Target, an ester cyclase from Oceanospirillaceae (possibly one domain of it): MTEDNKKLVEQFIYHAWGKGRYHLVRQMIARDFLYHACQSMATNGIDVLIDEIDTLRKALGDFDLVIEDILGEGDRVISVMTLCGTFNKSVFGISPNQKAIGITCAITWQLQRGRVRHMNVMIDMANIQRQLAAA

Starting design, a 65-residue minibinder: MEEKKEELKEKVRELVKKSKKENKGYTPIDVIMILEDEILEYFDDIDKLTDELFEVYFEIKEKLS

Here is the predicted structure of the unmutated complex.
């Protein structure tokens, strides 16, 4: 059960960010799915999440990801991943610098019967700014 | 259309049984991916069908536990 939830989160990450298979991502959410982004005070639906993922995947050249950790208890999962690439297009309101960048994301998840019901994405924006300053 | 839906439900049950017997660890989304071409060929509203197939997945998984 907890191991099943962790496997589902891993699959969600790879289909969504890894492969851009958004038709599958839509099948992996609960009917009452809610998404909270670090740059938004409002909760959002699946269409906003997909748009943000697609924007990020297109902003980073040679896009790749690494799942750093997945921890779970009951219906809750926490994941940490790093999204990598060449910063070629604006994202998060930040202008590109054509240099390598790594974006660390922590995500909390709530799952219900094999689907994601709630998702909160946290991005270390200060680290991104430090990388850009050092480039 | 209803006959094809029942056929897909039976395929879900067989895939879950196979997954357990062969220790493959199929998730609900693995089952949907295996059946995706057939689902898309016969159904326009795949969201509702997928909800029903997820329920079948959990029903048979619980019976086999």
């Amino acid at each position: 059960m907890t191991e099943d939830n962790k496997k589902l989160v891993e699959q969600f990450i790879y289909h969504a960010w890894g492969k851009g298979r958004y038709h599958l991502v839509r099948q992996m959410i609960a009917r009452d799915f809610l998404y909270h982004a670090c740059q938004s005070m409002a909760t959002n639906g699946i269409d906003v999440l997909i748009d943000e993922i697609d924007t990020l995947r297109k902003a980073l050249g040679d896009f790749d990801l690494v799942i750093e950790d997945i921890l779970g208890e009951g219906d809750r999962v926490i994941s940490v991943m790093t999204l990598c690439g060449t910063f070629n297009k604006s994202v998060f309101g930040i202008s590109p610098n054509q240099k390598a960048i790594g974006i660390t994301c922590a995500i909390t998840w709530q799952l219900q019967r094999g689907r994601v019901r709630h998702m909160n994405v946290m991005i270390d924006m200060a680290n991104i700014q430090r990388q850009l300053a050092a480039a | 259309m209803e006959e094809k839906k029942e056929e897909l439900k039976e395929k879900v049950r067989e895939l879950v049984k196979k997954s357990k017997k062969e220790n493959k660890g199929y998730t609900p989304i693995d089952v949907i991916m295996i059946l995706e071409d057939e689902i898309l060929e016969y159904f326009d509203d795949i969201d509702k069908l997928t909800d029903e197939l997820f329920e079948v997945y959990f029903e048979i998984k619980e019976k086999l536990s």

The site combined a helical patch of the target (D4, K7, L8, Q11, H15, H23, L24, Q27, M28) with a basic edge formed by R31, R113 and R115, alongside G114. The binder met it with a loop and its second and third helices. Structures and outcomes alike were computed, not measured, so every statement about binding is a prediction. Each variant was built on the incumbent, the best design up to that point, and compared with it.

The first variant changed E to R at position 55, in helix 3, where the glutamate formed a salt bridge with the target's R113. Predicted affinity fell. No reliable pose emerged, plausibly because an attraction had become a repulsion between two arginines.

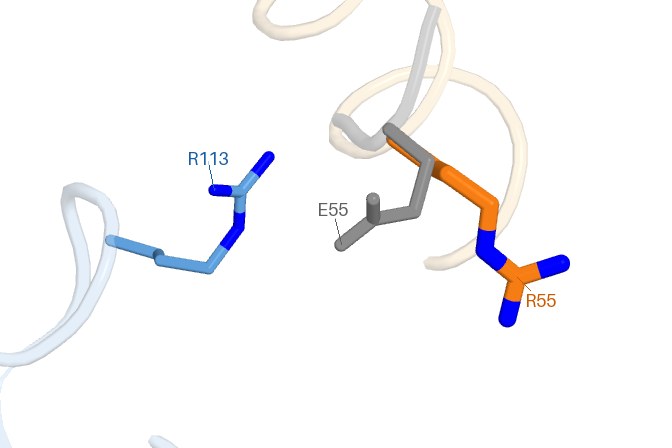
E to R at position 55 beside the target's R113, with the old side chain gray, the new one orange and target residues blue. Dashes in these pictures mark polar contacts in a single prediction; some don't hold up in repeat predictions, and the text doesn't count them.

Variant 2 changed F to L at positions 54 and 58, whose rings lay against the target's R115 and its R113 and G114, respectively. It was predicted to bind more weakly. Its placement was uncertain; leucine may cover flat arginine groups less well than a ring does, though either mutation could have been responsible.

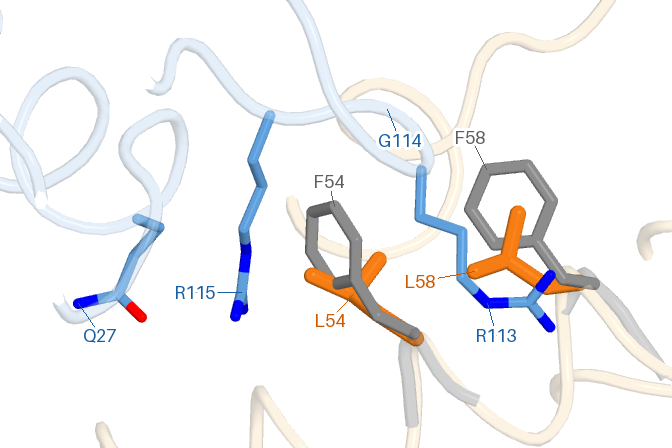
F to L at positions 54 and 58, laid onto the earlier design's pose, with the target's Q27, R113, G114 and R115.

Variant 3 changed T to V at position 50, a helix 3 residue that touched and hydrogen-bonded to the target's Q27. Predicted affinity rose, and this became the incumbent. Valine kept the packing without the hydrogen bond, suggesting that a small nonpolar shape served better here than a hydroxyl.

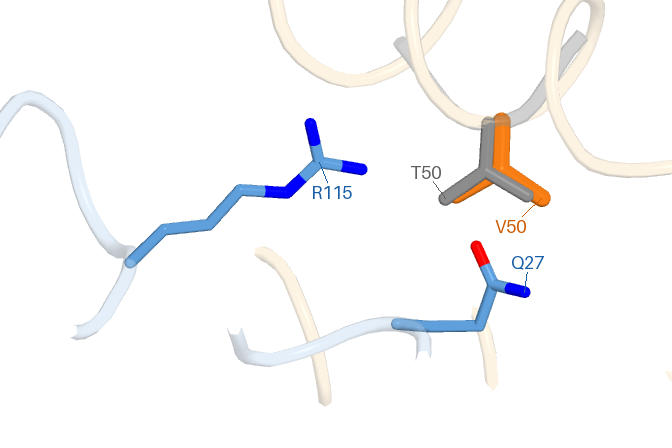
T to V at position 50, with the target's Q27 and R115.

Variant 4 combined M to L at position 33, in helix 2, with K to N at position 61. The methionine had rested on the target's H15 and L24, and the lysine had paired with its D4. Weaker binding was predicted. L33 reached only L24 and N61 made no lasting contact, so either loss could have mattered.

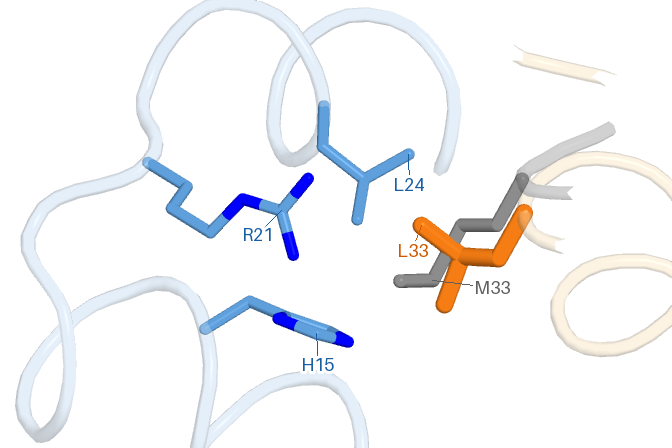
M to L at position 33, with the target's H15, R21 and L24.

Variant 5 changed D to S at position 30, where helix 2 hydrogen-bonded to the target's Q11. Predicted affinity dropped. Serine kept that bond, but the binder's loop lost the backbone hydrogen bond from G25 to K7 and the contact of T27 with L8. In this design, the aspartate may have helped position the loop.

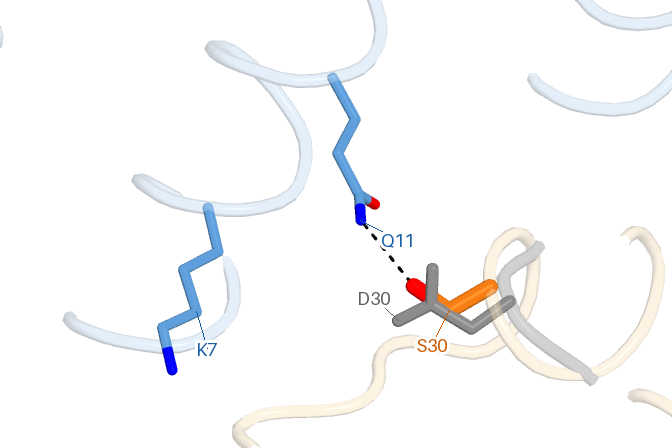
D to S at position 30, with the target's K7 and Q11.

Variant 6 made D to Y at position 30 and E to W at position 36, replacing hydrogen-bond partners of the target's Q11 and H23. Predicted affinity was essentially unchanged, and the incumbent stayed. Y30 only grazed Q11, while W36 lay against H23, L24 and Q27. The binder's I29 also reached Q27, and its I46 reached H23 and Q27. New packing may have offset the lost hydrogen bonds.

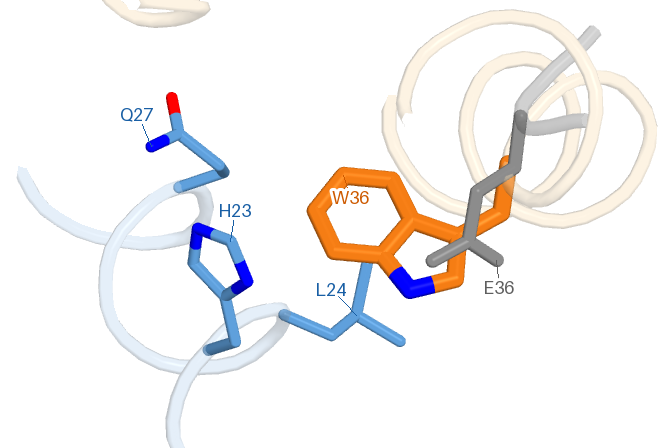
E to W at position 36, with the target's H23, L24 and Q27.

Variant 7 paired M to L at position 33 with F to I at position 54, altering contacts with the target's H15, L24 and R115. It was predicted to bind much more weakly. With no dependable pose to inspect, the cause remained unclear, although this was again a loss involving removal of the ring at 54.

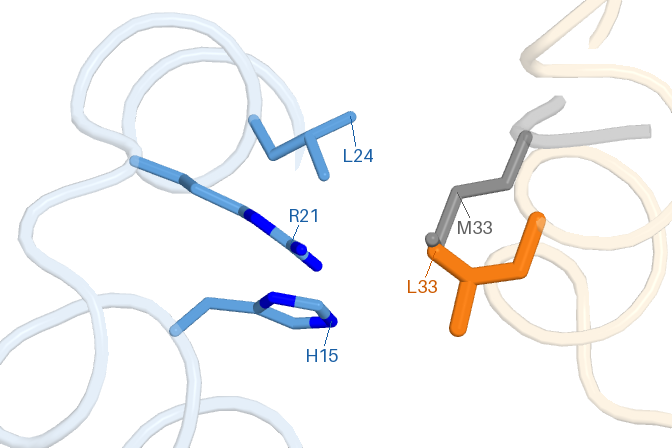
M to L at position 33, with the target's H15, R21 and L24.

Variant 8 changed V to M at position 50, against the target's Q27, and F to E at position 58, against R113 and G114. Predicted affinity fell sharply. The binder could not be placed with confidence. Methionine may have crowded Q27, or glutamate may have been a poor substitute for the ring despite the nearby positive charge.

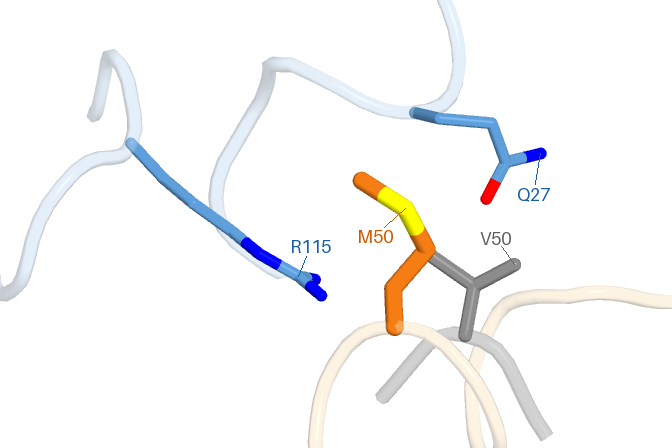
V to M at position 50, with the target's Q27 and R115.

Variant 9 changed K to E at position 48, which had no stable target contact, and F to Y at position 54, which lay on the target's R115. It was predicted to bind more tightly and became the incumbent. Y54 kept R115 and added a hydrogen bond to the backbone of Q27, while E48 just brushed R31. The hydroxyl, the extra negative charge near the basic edge, or both could have helped.

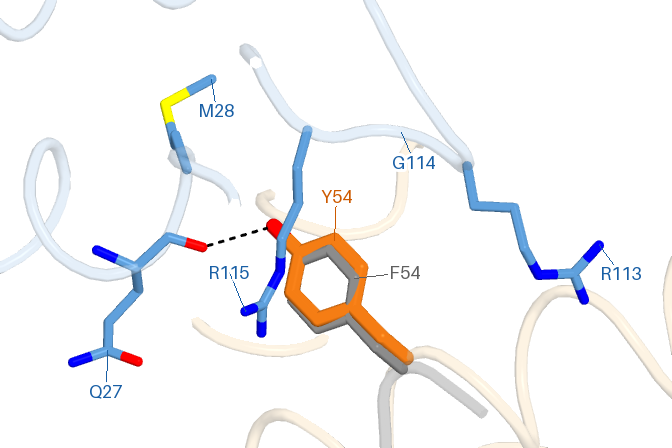
F to Y at position 54, with the target's Q27, M28, R113, G114 and R115.

Variant 10 changed I to F at position 29, where helix 2 touched the target's M28. Predicted affinity fell steeply. The ring reached H15, L24 and M28, but the binder's T27 stopped packing against Q11 and its M33 lost H15. The larger side chain seemingly gained its contacts by displacing its neighbors.

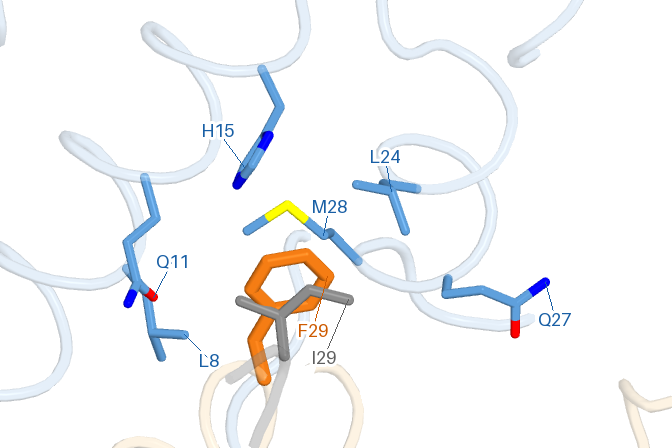
I to F at position 29, with the target's L8, Q11, H15, L24, Q27 and M28.

Variant 11 changed D to L at position 47, a helix 3 residue that hydrogen-bonded to the target's Q27 and, through its backbone, to R31. Far weaker binding was predicted. No trustworthy pose resulted, probably because leucine offered neither a hydrogen-bonding side chain nor a negative charge in these polar surroundings.

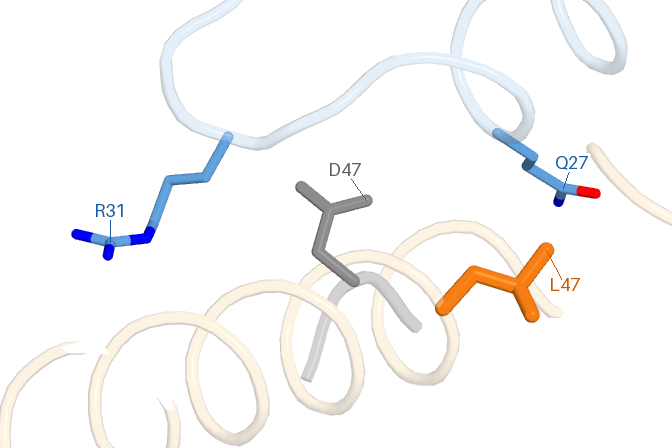
D to L at position 47, with the target's Q27 and R31.

Variant 12 changed E to N at position 36, the hydrogen-bond partner of the target's H23. Predicted affinity dropped by a wide margin. N36 held no persistent contact, although the binder's I46 picked up Q27. Reach may explain this, since both glutamate and tryptophan had extended to H23 and asparagine is shorter.

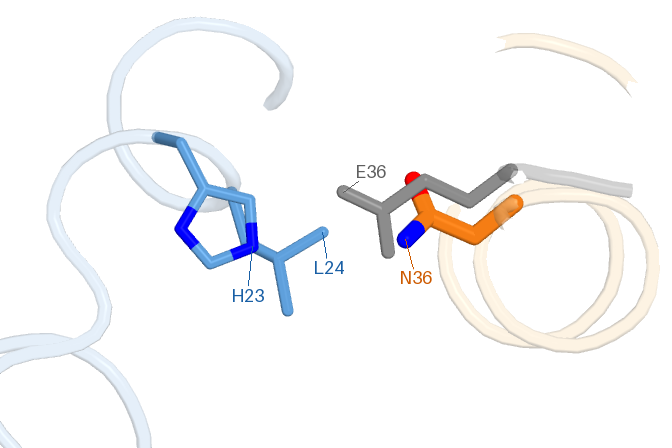
E to N at position 36, with the target's H23 and L24.

Variant 13 combined I to S at position 29 with E to W at position 55, replacing residues that met the target's M28 and R113. It was predicted to bind far more weakly. The pose was unresolved, and the loss of nonpolar packing could not be separated from that of the salt bridge.

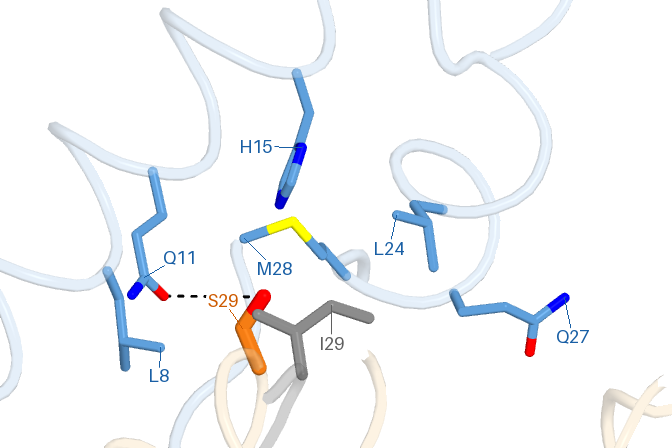
I to S at position 29, with the target's L8, Q11, H15, L24, Q27 and M28.

Variant 14 changed E to R at position 48, which skimmed the target's R31, and E to D at position 62, which paired with R113. Predicted affinity held about level, so the incumbent remained. R48 made no consistent contact; D62 kept its salt bridge, but the binder's E55 lost its own. This suggested that the charge at 48 mattered little and that one acid on R113 could suffice.

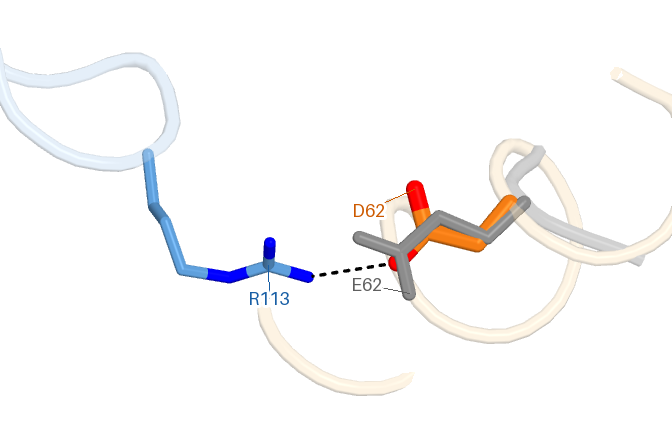
E to D at position 62, with the target's R113.

Variant 15 made F to W at position 58 and E to D at position 62, where the old residues had covered the target's R113 and G114 and paired with R113, respectively. Predicted affinity declined. W58 kept the packing and hydrogen-bonded to the backbone of R113, and D62 kept its salt bridge, while E55 again lost its bridge. Since the previous variant had tolerated D62, the bulkier ring was the likelier cause, though it was never tested alone.

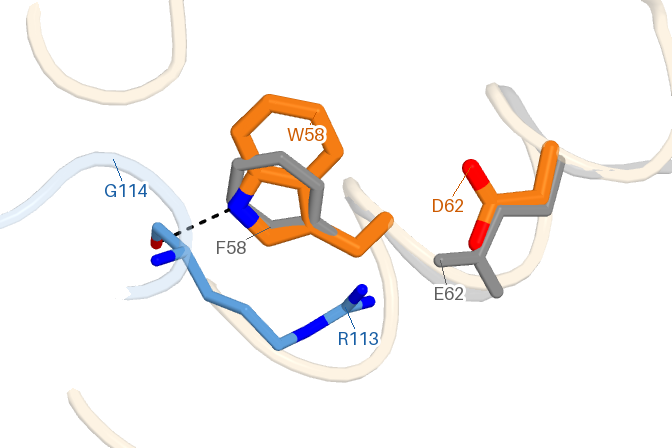
F to W at position 58 and E to D at position 62, with the target's R113 and G114.

Variant 16 changed M to E at position 33, which had lain on the target's H15 and L24, and Y to W at position 54, which had engaged R115 and the backbone of Q27. Tighter binding was predicted, making it the incumbent. E33 formed a salt bridge with the target's R21 and still touched L24. W54 spread across Q27, M28, G114 and R115 and hydrogen-bonded to the backbone of R113, while the binder's I29 gained Q11 and L24. Both the charge pair and the broader ring were plausible contributors.

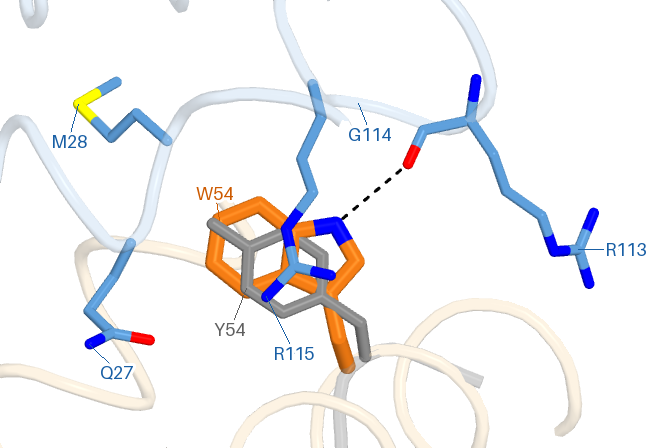
Y to W at position 54, with the target's Q27, M28, R113, G114 and R115.

Variant 17 revisited D to S at position 30, the hydrogen-bond partner of the target's Q11. Predicted affinity hardly moved, and the incumbent stood. Serine kept the bond, and this time the loop lost no contacts. The mutations adopted since variant 5 may have made the interface less dependent on the aspartate.

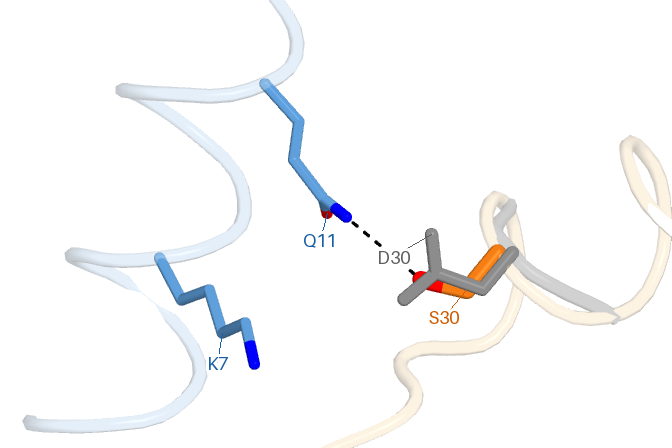
D to S at position 30, with the target's K7 and Q11.

The best design overall was variant 16, predicted to bind far more tightly than the start, with a confidently modelled interface. It carried M to E at position 33, K to E at position 48, T to V at position 50 and F to W at position 54.

Its sequence: MEEKKEELKEKVRELVKKSKKENKGYTPIDVIEILEDEILEYFDDIDELVDELWEVYFEIKEKLS

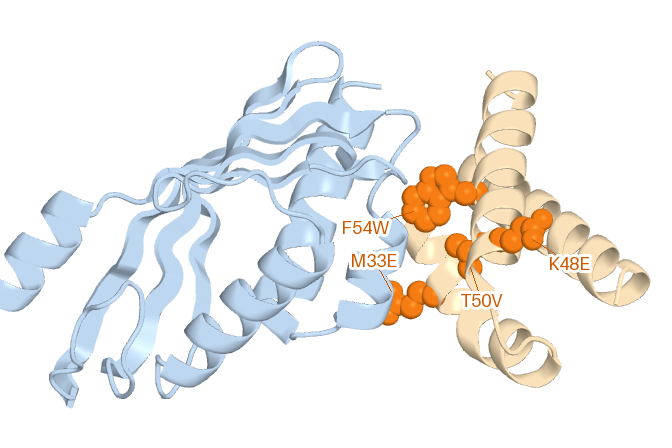
The whole final complex, target pale blue and binder pale orange, with side chains that differ from the start as orange spheres.

For this target, the predictions favored aromatic cover and negative charge along the basic edge: W54 and F58 over R113 to R115, with D47, D51, E55 and E62 around Q27 and the arginines. On the helical patch they favored modest nonpolar side chains at binder positions 29 and 50, enough reach at 36 to meet H23, and a small hydrogen-bonding residue at 30. The best design also had E33 on R21, K61 on D4, and its G25 and T27 loop against K7, L8 and Q11. Position 48 appeared permissive.

The predictions disfavored phenylalanine at 29, asparagine at 36, leucine at 47 and arginine at 55. Every variant that removed a ring from 54 or 58 also lost predicted affinity, but those results, like the gains with E33 and W54, came from paired mutations. Extra contacts alone did not ensure tighter predicted binding, particularly when neighboring residues lost theirs.